Residue replacements in a minibinder against a Bacteroides alpha-amylase

The target is alpha-amylase from an unclassified Bacteroides, possibly a single domain of it: MTTKTVRHNVPAGGIYVYVRKHQGKSELIILNGTNDAQELPIHQYKEILDGSQYGQELVSGKKIDLTKNMQLNARQSLIIEL

The starting minibinder is: HLRLVRDGDILRIIYEGKPDPDREEKFIADIPVDKIEEEAKEFRSYAKRYGMSEIVVKAMERAVEFVKAQQ

Co-folded model of the target and the binder:
Amino acid sequence: MTTKTVRHNVPAGGIYVYVRKHQGKSELIILNGTNDAQELPIHQYKEILDGSQYGQELVSGKKIDLTKNMQLNARQSLIIEL
Amino acid sequence: HLRLVRDGDILRIIYEGKPDPDREEKFIADIPVDKIEEEAKEFRSYAKRYGMSEIVVKAMERAVEFVKAQQ
């Protein structure tokens, strides 16, 4: 009998999540440092998001829902204003 | 505060700090143990590009040393 254990939605590796805060303004930077596309469960990084549910991606201007998984292309970086 | 937590094949790096009195930064990385040296070589460029503090760069270097010390 084989029992399968479902791990938390953990990236395959090479994911960097960084937040900097200055005078009440925060920027979230997400980097997929691998050559593989990955899905990032950003909502599981709640301690770094400080309660934010949405942000605005700098390059595209698009509103990003931080309560949902994010699709990251190979070597993709995102700068998100919170 | 820097924490290095190994979960099997993945090393999680967790850092929180104030590089300046009016700035805060937080960093979480999940890195395959067998690729950490390779990824650390590229990380300096990423940190410089995105304005991460030197403390974050040194945290990554400490993570490499931590892995090497286990072998």

All structures and binding effects here are computed rather than measured.

1. The first variant puts arginine in place of binder Tyr46, which contacts target Tyr16 and Leu31 and hydrogen-bonds to Arg75, and valine in place of Met52, which rests on target Tyr18. Carrying both, it probably binds much more weakly than its parent, the starting design, and is dropped. Val52 still reaches Tyr18, but Arg46 loses the tyrosine's contacts and brings a positive charge close to Arg75. Repulsion is a plausible cause, though the two replacements are not separated.

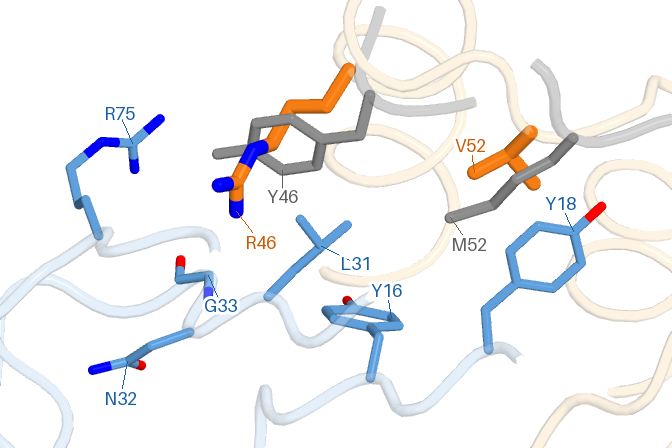
Arginine in place of Tyr46 and valine in place of Met52, with old side chains gray, new ones orange, and target residues including Tyr16, Tyr18 and Arg75 blue. The close-ups each come from a single predicted structure, whose polar contacts are dashed; the description keeps to bonds found in a majority of the models.

2. Serine goes in place of Glu42, a residue of the binder's first helix that forms a salt bridge with target Arg75. Predicted binding is preserved, and the parent stays. Ser42 makes no lasting contact with the target, so the bridge seems to be worth little, as is common when water competes for the charges.

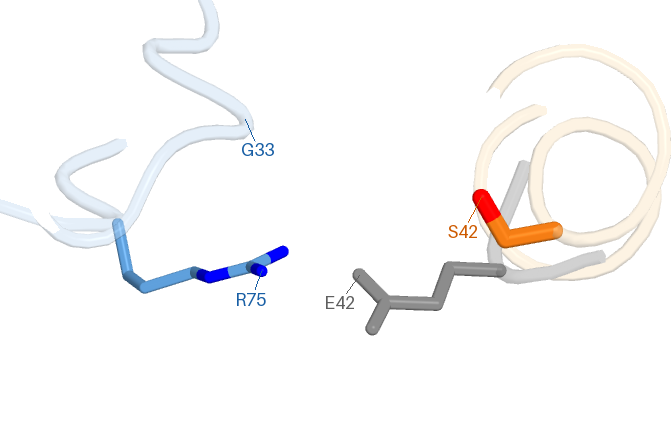
Serine in place of Glu42, near target Gly33 and Arg75.

3. This variant has isoleucine in place of Val5, which has no steady target contact, and aspartate in place of Tyr46, the neighbor of target Tyr16, Leu31 and Arg75. For this pair, modelled binding is steady, and neither is kept. Asp46 only grazes Leu31, and binder Glu42 loses its salt bridge. The ring at 46 therefore looks dispensable, which points to the positive charge or Val52 as the trouble in variant 1.

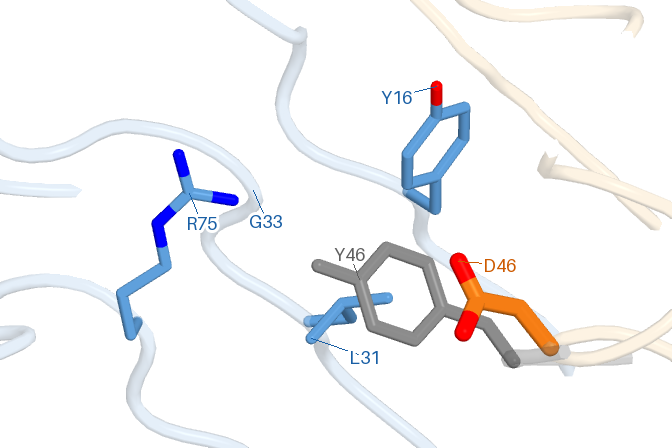
Aspartate in place of Tyr46, near target Tyr16, Leu31 and Arg75.

4. On the binder's third strand, glutamate goes in place of Arg23, which brushes target Lys21 and His22, and aspartate in place of Glu25, which lies against target Tyr18 and hydrogen-bonds to it. With these, the design is probably a weaker binder than the parent and is set aside. Asp25 keeps both interactions and Glu23 stays peripheral, so the contacts do not explain the loss.

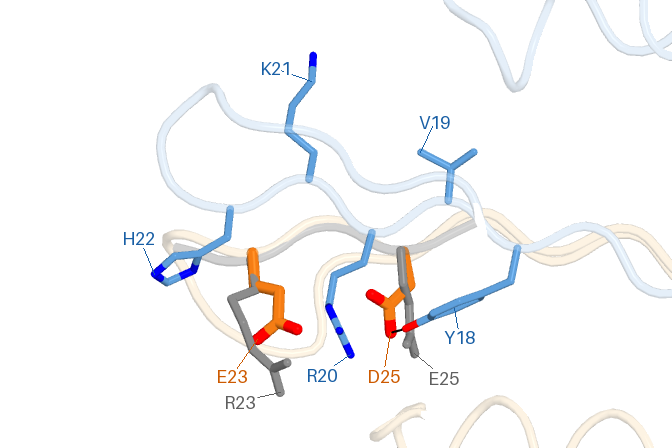
Glutamate in place of Arg23 and aspartate in place of Glu25, beside target Tyr18 through His22.

5. Methionine goes in place of Phe27, a third-strand residue lying against target Tyr16 and Tyr18. Computed binding is improved, and this becomes the parent. Met27 keeps only the Tyr18 contact, and binder Met52 now reaches target Ile29, although hydrogen bonds are lost elsewhere. A flexible side chain may let the surrounding hydrophobic groups settle better than a rigid ring does.

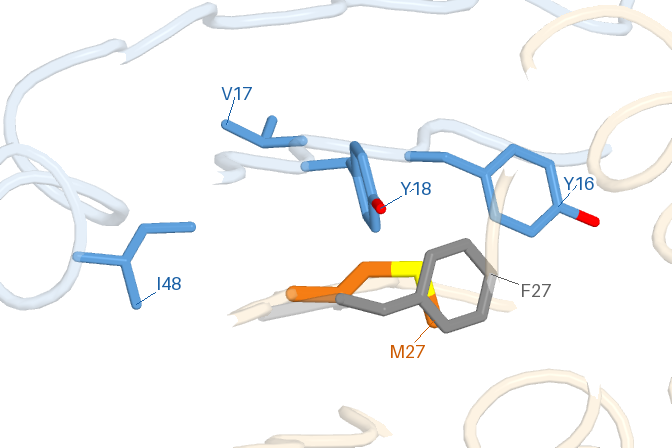
Methionine in place of Phe27, near target Tyr16 and Tyr18.

6. Next come tyrosine in place of Arg23, now resting on target His22, and alanine in place of Met27, which contacts target Tyr18. For this pair, predicted binding is far lower, and the parent stands. Tyr23 hydrogen-bonds to Tyr18 and meets target Arg20 and His22, while Ala27 scarcely reaches the target and binder Met52 leaves Ile29. Lost packing around position 27 is a reasonable guess, but the tyrosine could also contribute.

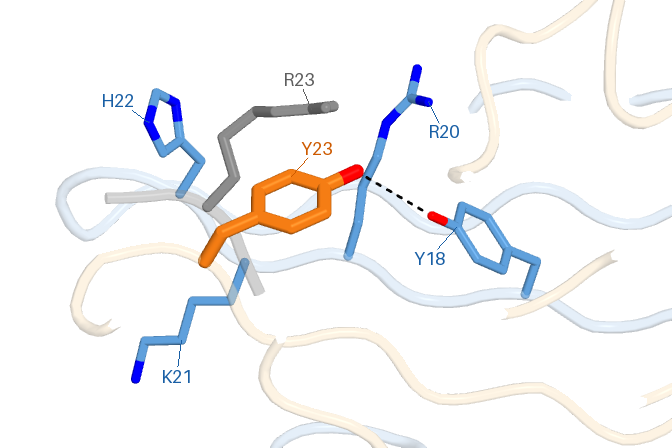
Tyrosine in place of Arg23, near target Tyr18, Arg20 and His22.

7. Tyrosine goes in place of Phe43, which meets target Tyr16 from the first helix. Carrying it, the binder is probably weaker than the parent, so phenylalanine stays. Tyr43 still sits against Tyr16, and the contacts show no clear cause. Partly burying a hydroxyl without a partner could be the cost.

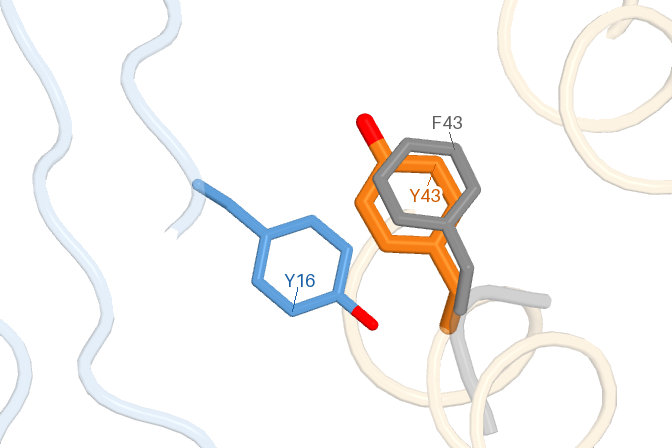
Tyrosine in place of Phe43, beside target Tyr16.

8. This variant has glutamate in place of Asp30 and aspartate in place of Glu39. Asp30 touches target Pro11 and hydrogen-bonds to Tyr45 and the Ile15 backbone, while Glu39 touches target Gly13 and hydrogen-bonds to Tyr16. Binding under the pair is predicted to improve, and both are carried forward. Glu30 retains only the backbone bond. Asp39 keeps the bond to Tyr16, nestles against target Pro11 and Ala12, and bonds to the backbone of Ala12 and Gly14. A closer fit to this loop may help, though either replacement could be responsible.

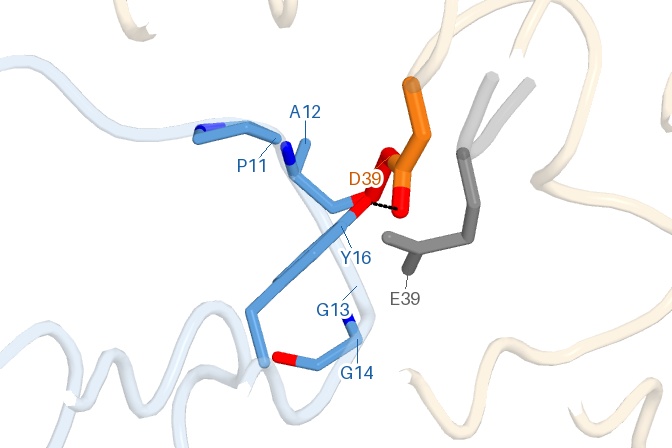
Aspartate in place of Glu39, near target Pro11 through Gly14 and Tyr16.

9. Leucine goes in place of Glu24, whose backbone pairs with that of target Lys21. Expected binding is far lower, and the variant is discarded. It cannot be placed on the target with confidence, so there are no new contacts to interpret. Leucine could in principle make the same backbone bond, which leaves the cause open.

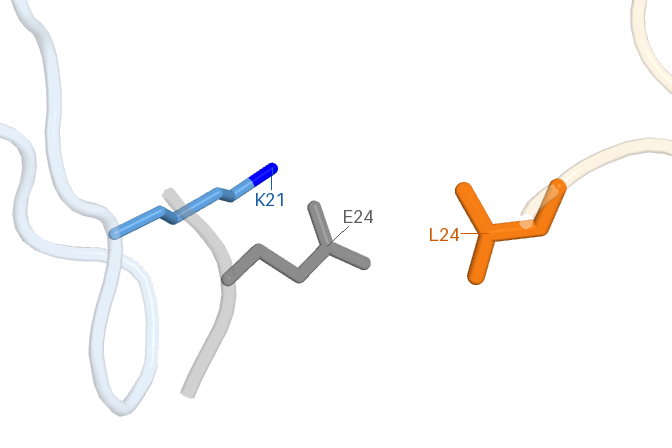
Leucine in place of Glu24, overlaid on the parent's pose beside target Lys21.

10. Phenylalanine goes in place of Asp39, which holds the target loop around Ala12 and hydrogen-bonds to Tyr16. The result is probably a stronger binder and becomes the parent. The pose shifts, with Phe39 lying against target Gly14, Tyr16, Gly33 and Thr34 and making a backbone hydrogen bond to Tyr16. Binder Glu42 regains its bridge to target Arg75, and binder Tyr46 its contact with Tyr16. Glycines leave the backbone accessible, so a flat ring likely covers this patch well.

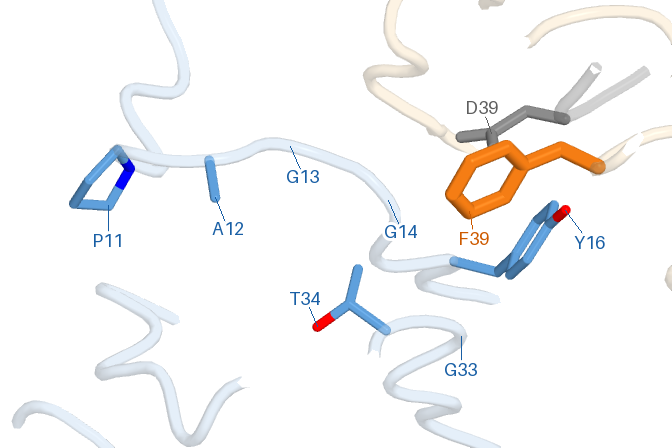
Phenylalanine in place of Asp39, near target Gly14, Tyr16, Gly33 and Thr34.

11. Aspartate returns in place of Glu30, which touches target His8 and pairs with the Gly14 backbone. Modelled binding is impaired, so glutamate stays. Asp30 trades His8 for target Val10 and Tyr45 and adds hydrogen bonds to Ile15 and Tyr45. However, binder Met27 comes away from target Tyr16, and binder Ile31 from Gly14. That neighboring packing may matter more than the added bonds.

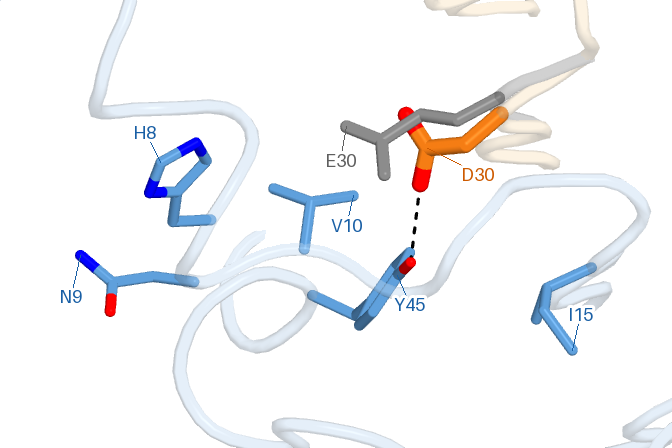
Aspartate in place of Glu30, near target His8, Val10, Ile15 and Tyr45.

12. Alanine goes in place of Glu25, which lies along target Tyr18 and hydrogen-bonds to it. For this replacement, predicted binding is lower, and the parent is retained. Ala25 touches target Tyr18 and Arg20 but cannot make the side-chain bond. Binder Arg23 now sits near the like-charged Arg20, and binder Met27 loses target Tyr16. The glutamate probably supplies both a hydrogen bond and local charge balance.

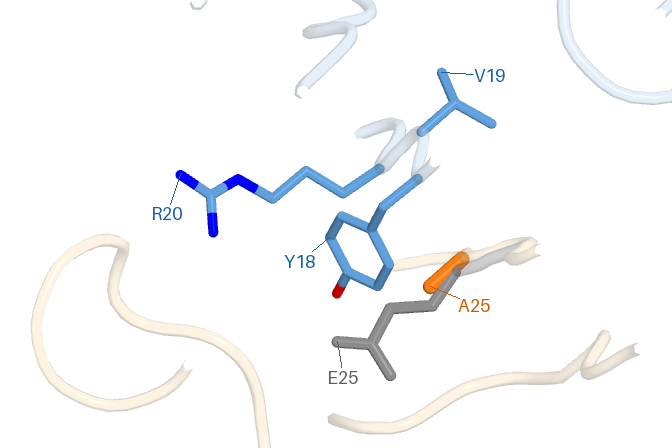
Alanine in place of Glu25, near target Tyr18, Val19 and Arg20.

13. Here methionine goes in place of Glu25, the partner of target Tyr18, and asparagine in place of Glu42, the partner of target Arg75. Carrying both, the binder is probably much weaker than the parent, and neither is kept. Each new side chain only skims its site, and binder Phe39 loses target Thr34. Variants 2 and 12 make position 25 the likelier cause, although the salt bridge may count for more in the shifted pose.

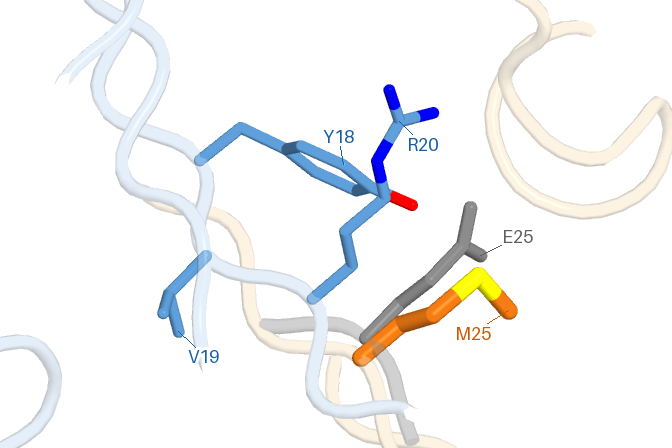
Methionine in place of Glu25, near target Tyr18, Val19 and Arg20.

14. Asparagine goes in place of Lys26, which leans on target Val19 and pairs with its backbone. Computed binding is severely impaired, so lysine stays. Asn26 keeps the backbone bond but loses the packing, and binder Met27 and Phe39 both lose their packing against target Tyr16. Asparagine is shorter and less suited to a strand, so it may unsettle the interface beyond its own position.

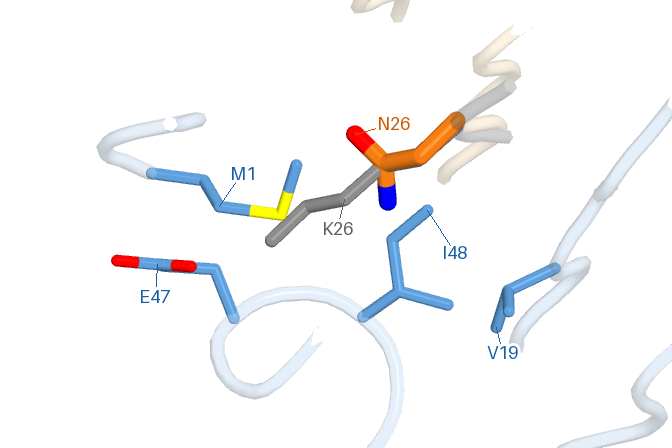
Asparagine in place of Lys26, near target Val19, Glu47 and Ile48.

15. This variant has glutamine in place of Glu24, the backbone partner of target Lys21, and isoleucine in place of Gly51, a loop residue just within reach of target Arg20. For this pair, expected binding is steady, and the parent is unchanged. Gln24 keeps the pairing, and Ile51 makes a backbone hydrogen bond to Arg20. Read alongside variant 9, this suggests that position 24 needs polarity more than charge, unless Ile51 masks a loss.

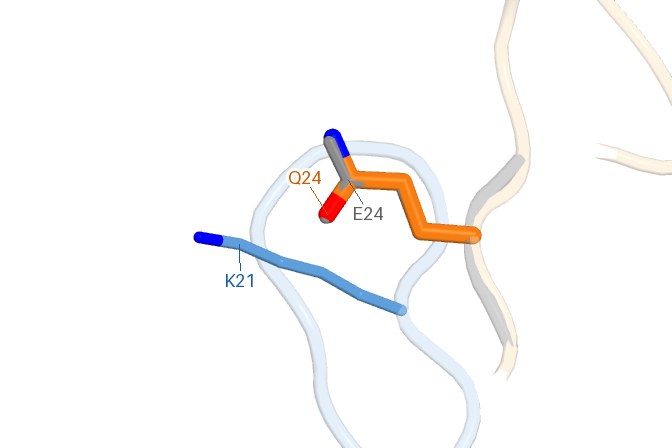
Glutamine in place of Glu24, beside target Lys21.

16. Glutamate goes in place of Arg23, which rests on target His22. The variant probably binds no differently from the parent and is not adopted. Glu23 makes only glancing contact with target Arg20, Lys21 and His22. Tolerance of this charge reversal suggests that Asp25 causes the loss in variant 4, though the parents differ.

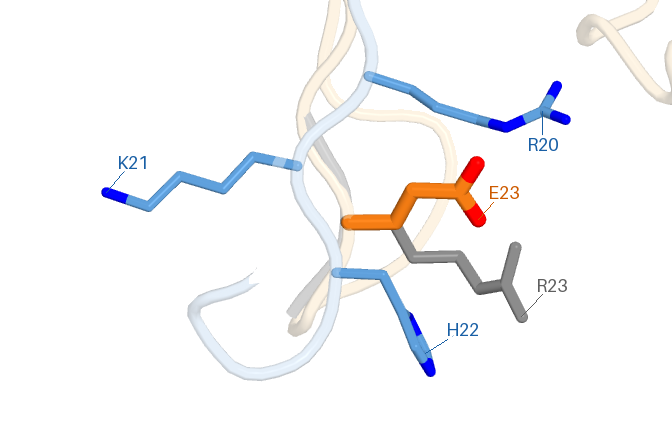
Glutamate in place of Arg23, near target Arg20, Lys21 and His22.

The best design overall is variant 10, with methionine in place of Phe27, glutamate in place of Asp30 and phenylalanine in place of Glu39. It is predicted to bind far better than the start, with a confidently modelled interface.

Its sequence is: HLRLVRDGDILRIIYEGKPDPDREEKMIAEIPVDKIEEFAKEFRSYAKRYGMSEIVVKAMERAVEFVKAQQ

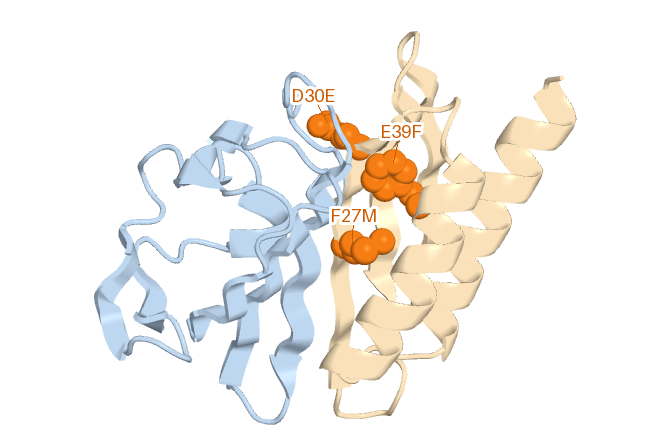
The final complex, with the target pale blue, the binder pale orange, and the side chains of Met27, Glu30 and Phe39 as orange spheres.

The predictions favor a binder strand, spanning positions 24 to 30, whose backbone pairs with target Lys21, Val19, Val17 and Gly14. Along it they prefer a polar residue at 24, glutamate at 25 to bond with target Tyr18, a long side chain such as lysine at 26, flexible hydrophobic methionine at 27, and glutamate over aspartate at 30. From the first helix they favor phenylalanines at 39 and 43 around target Tyr16. Binder positions 23, 42 and 46 appear more forgiving.

They disfavor leucine at 24, alanine at 25, asparagine at 26 and tyrosine at 43. Aspartate or methionine at 25, alanine at 27 and a positive charge facing target Arg75 also look worth avoiding, though that evidence comes only from paired replacements.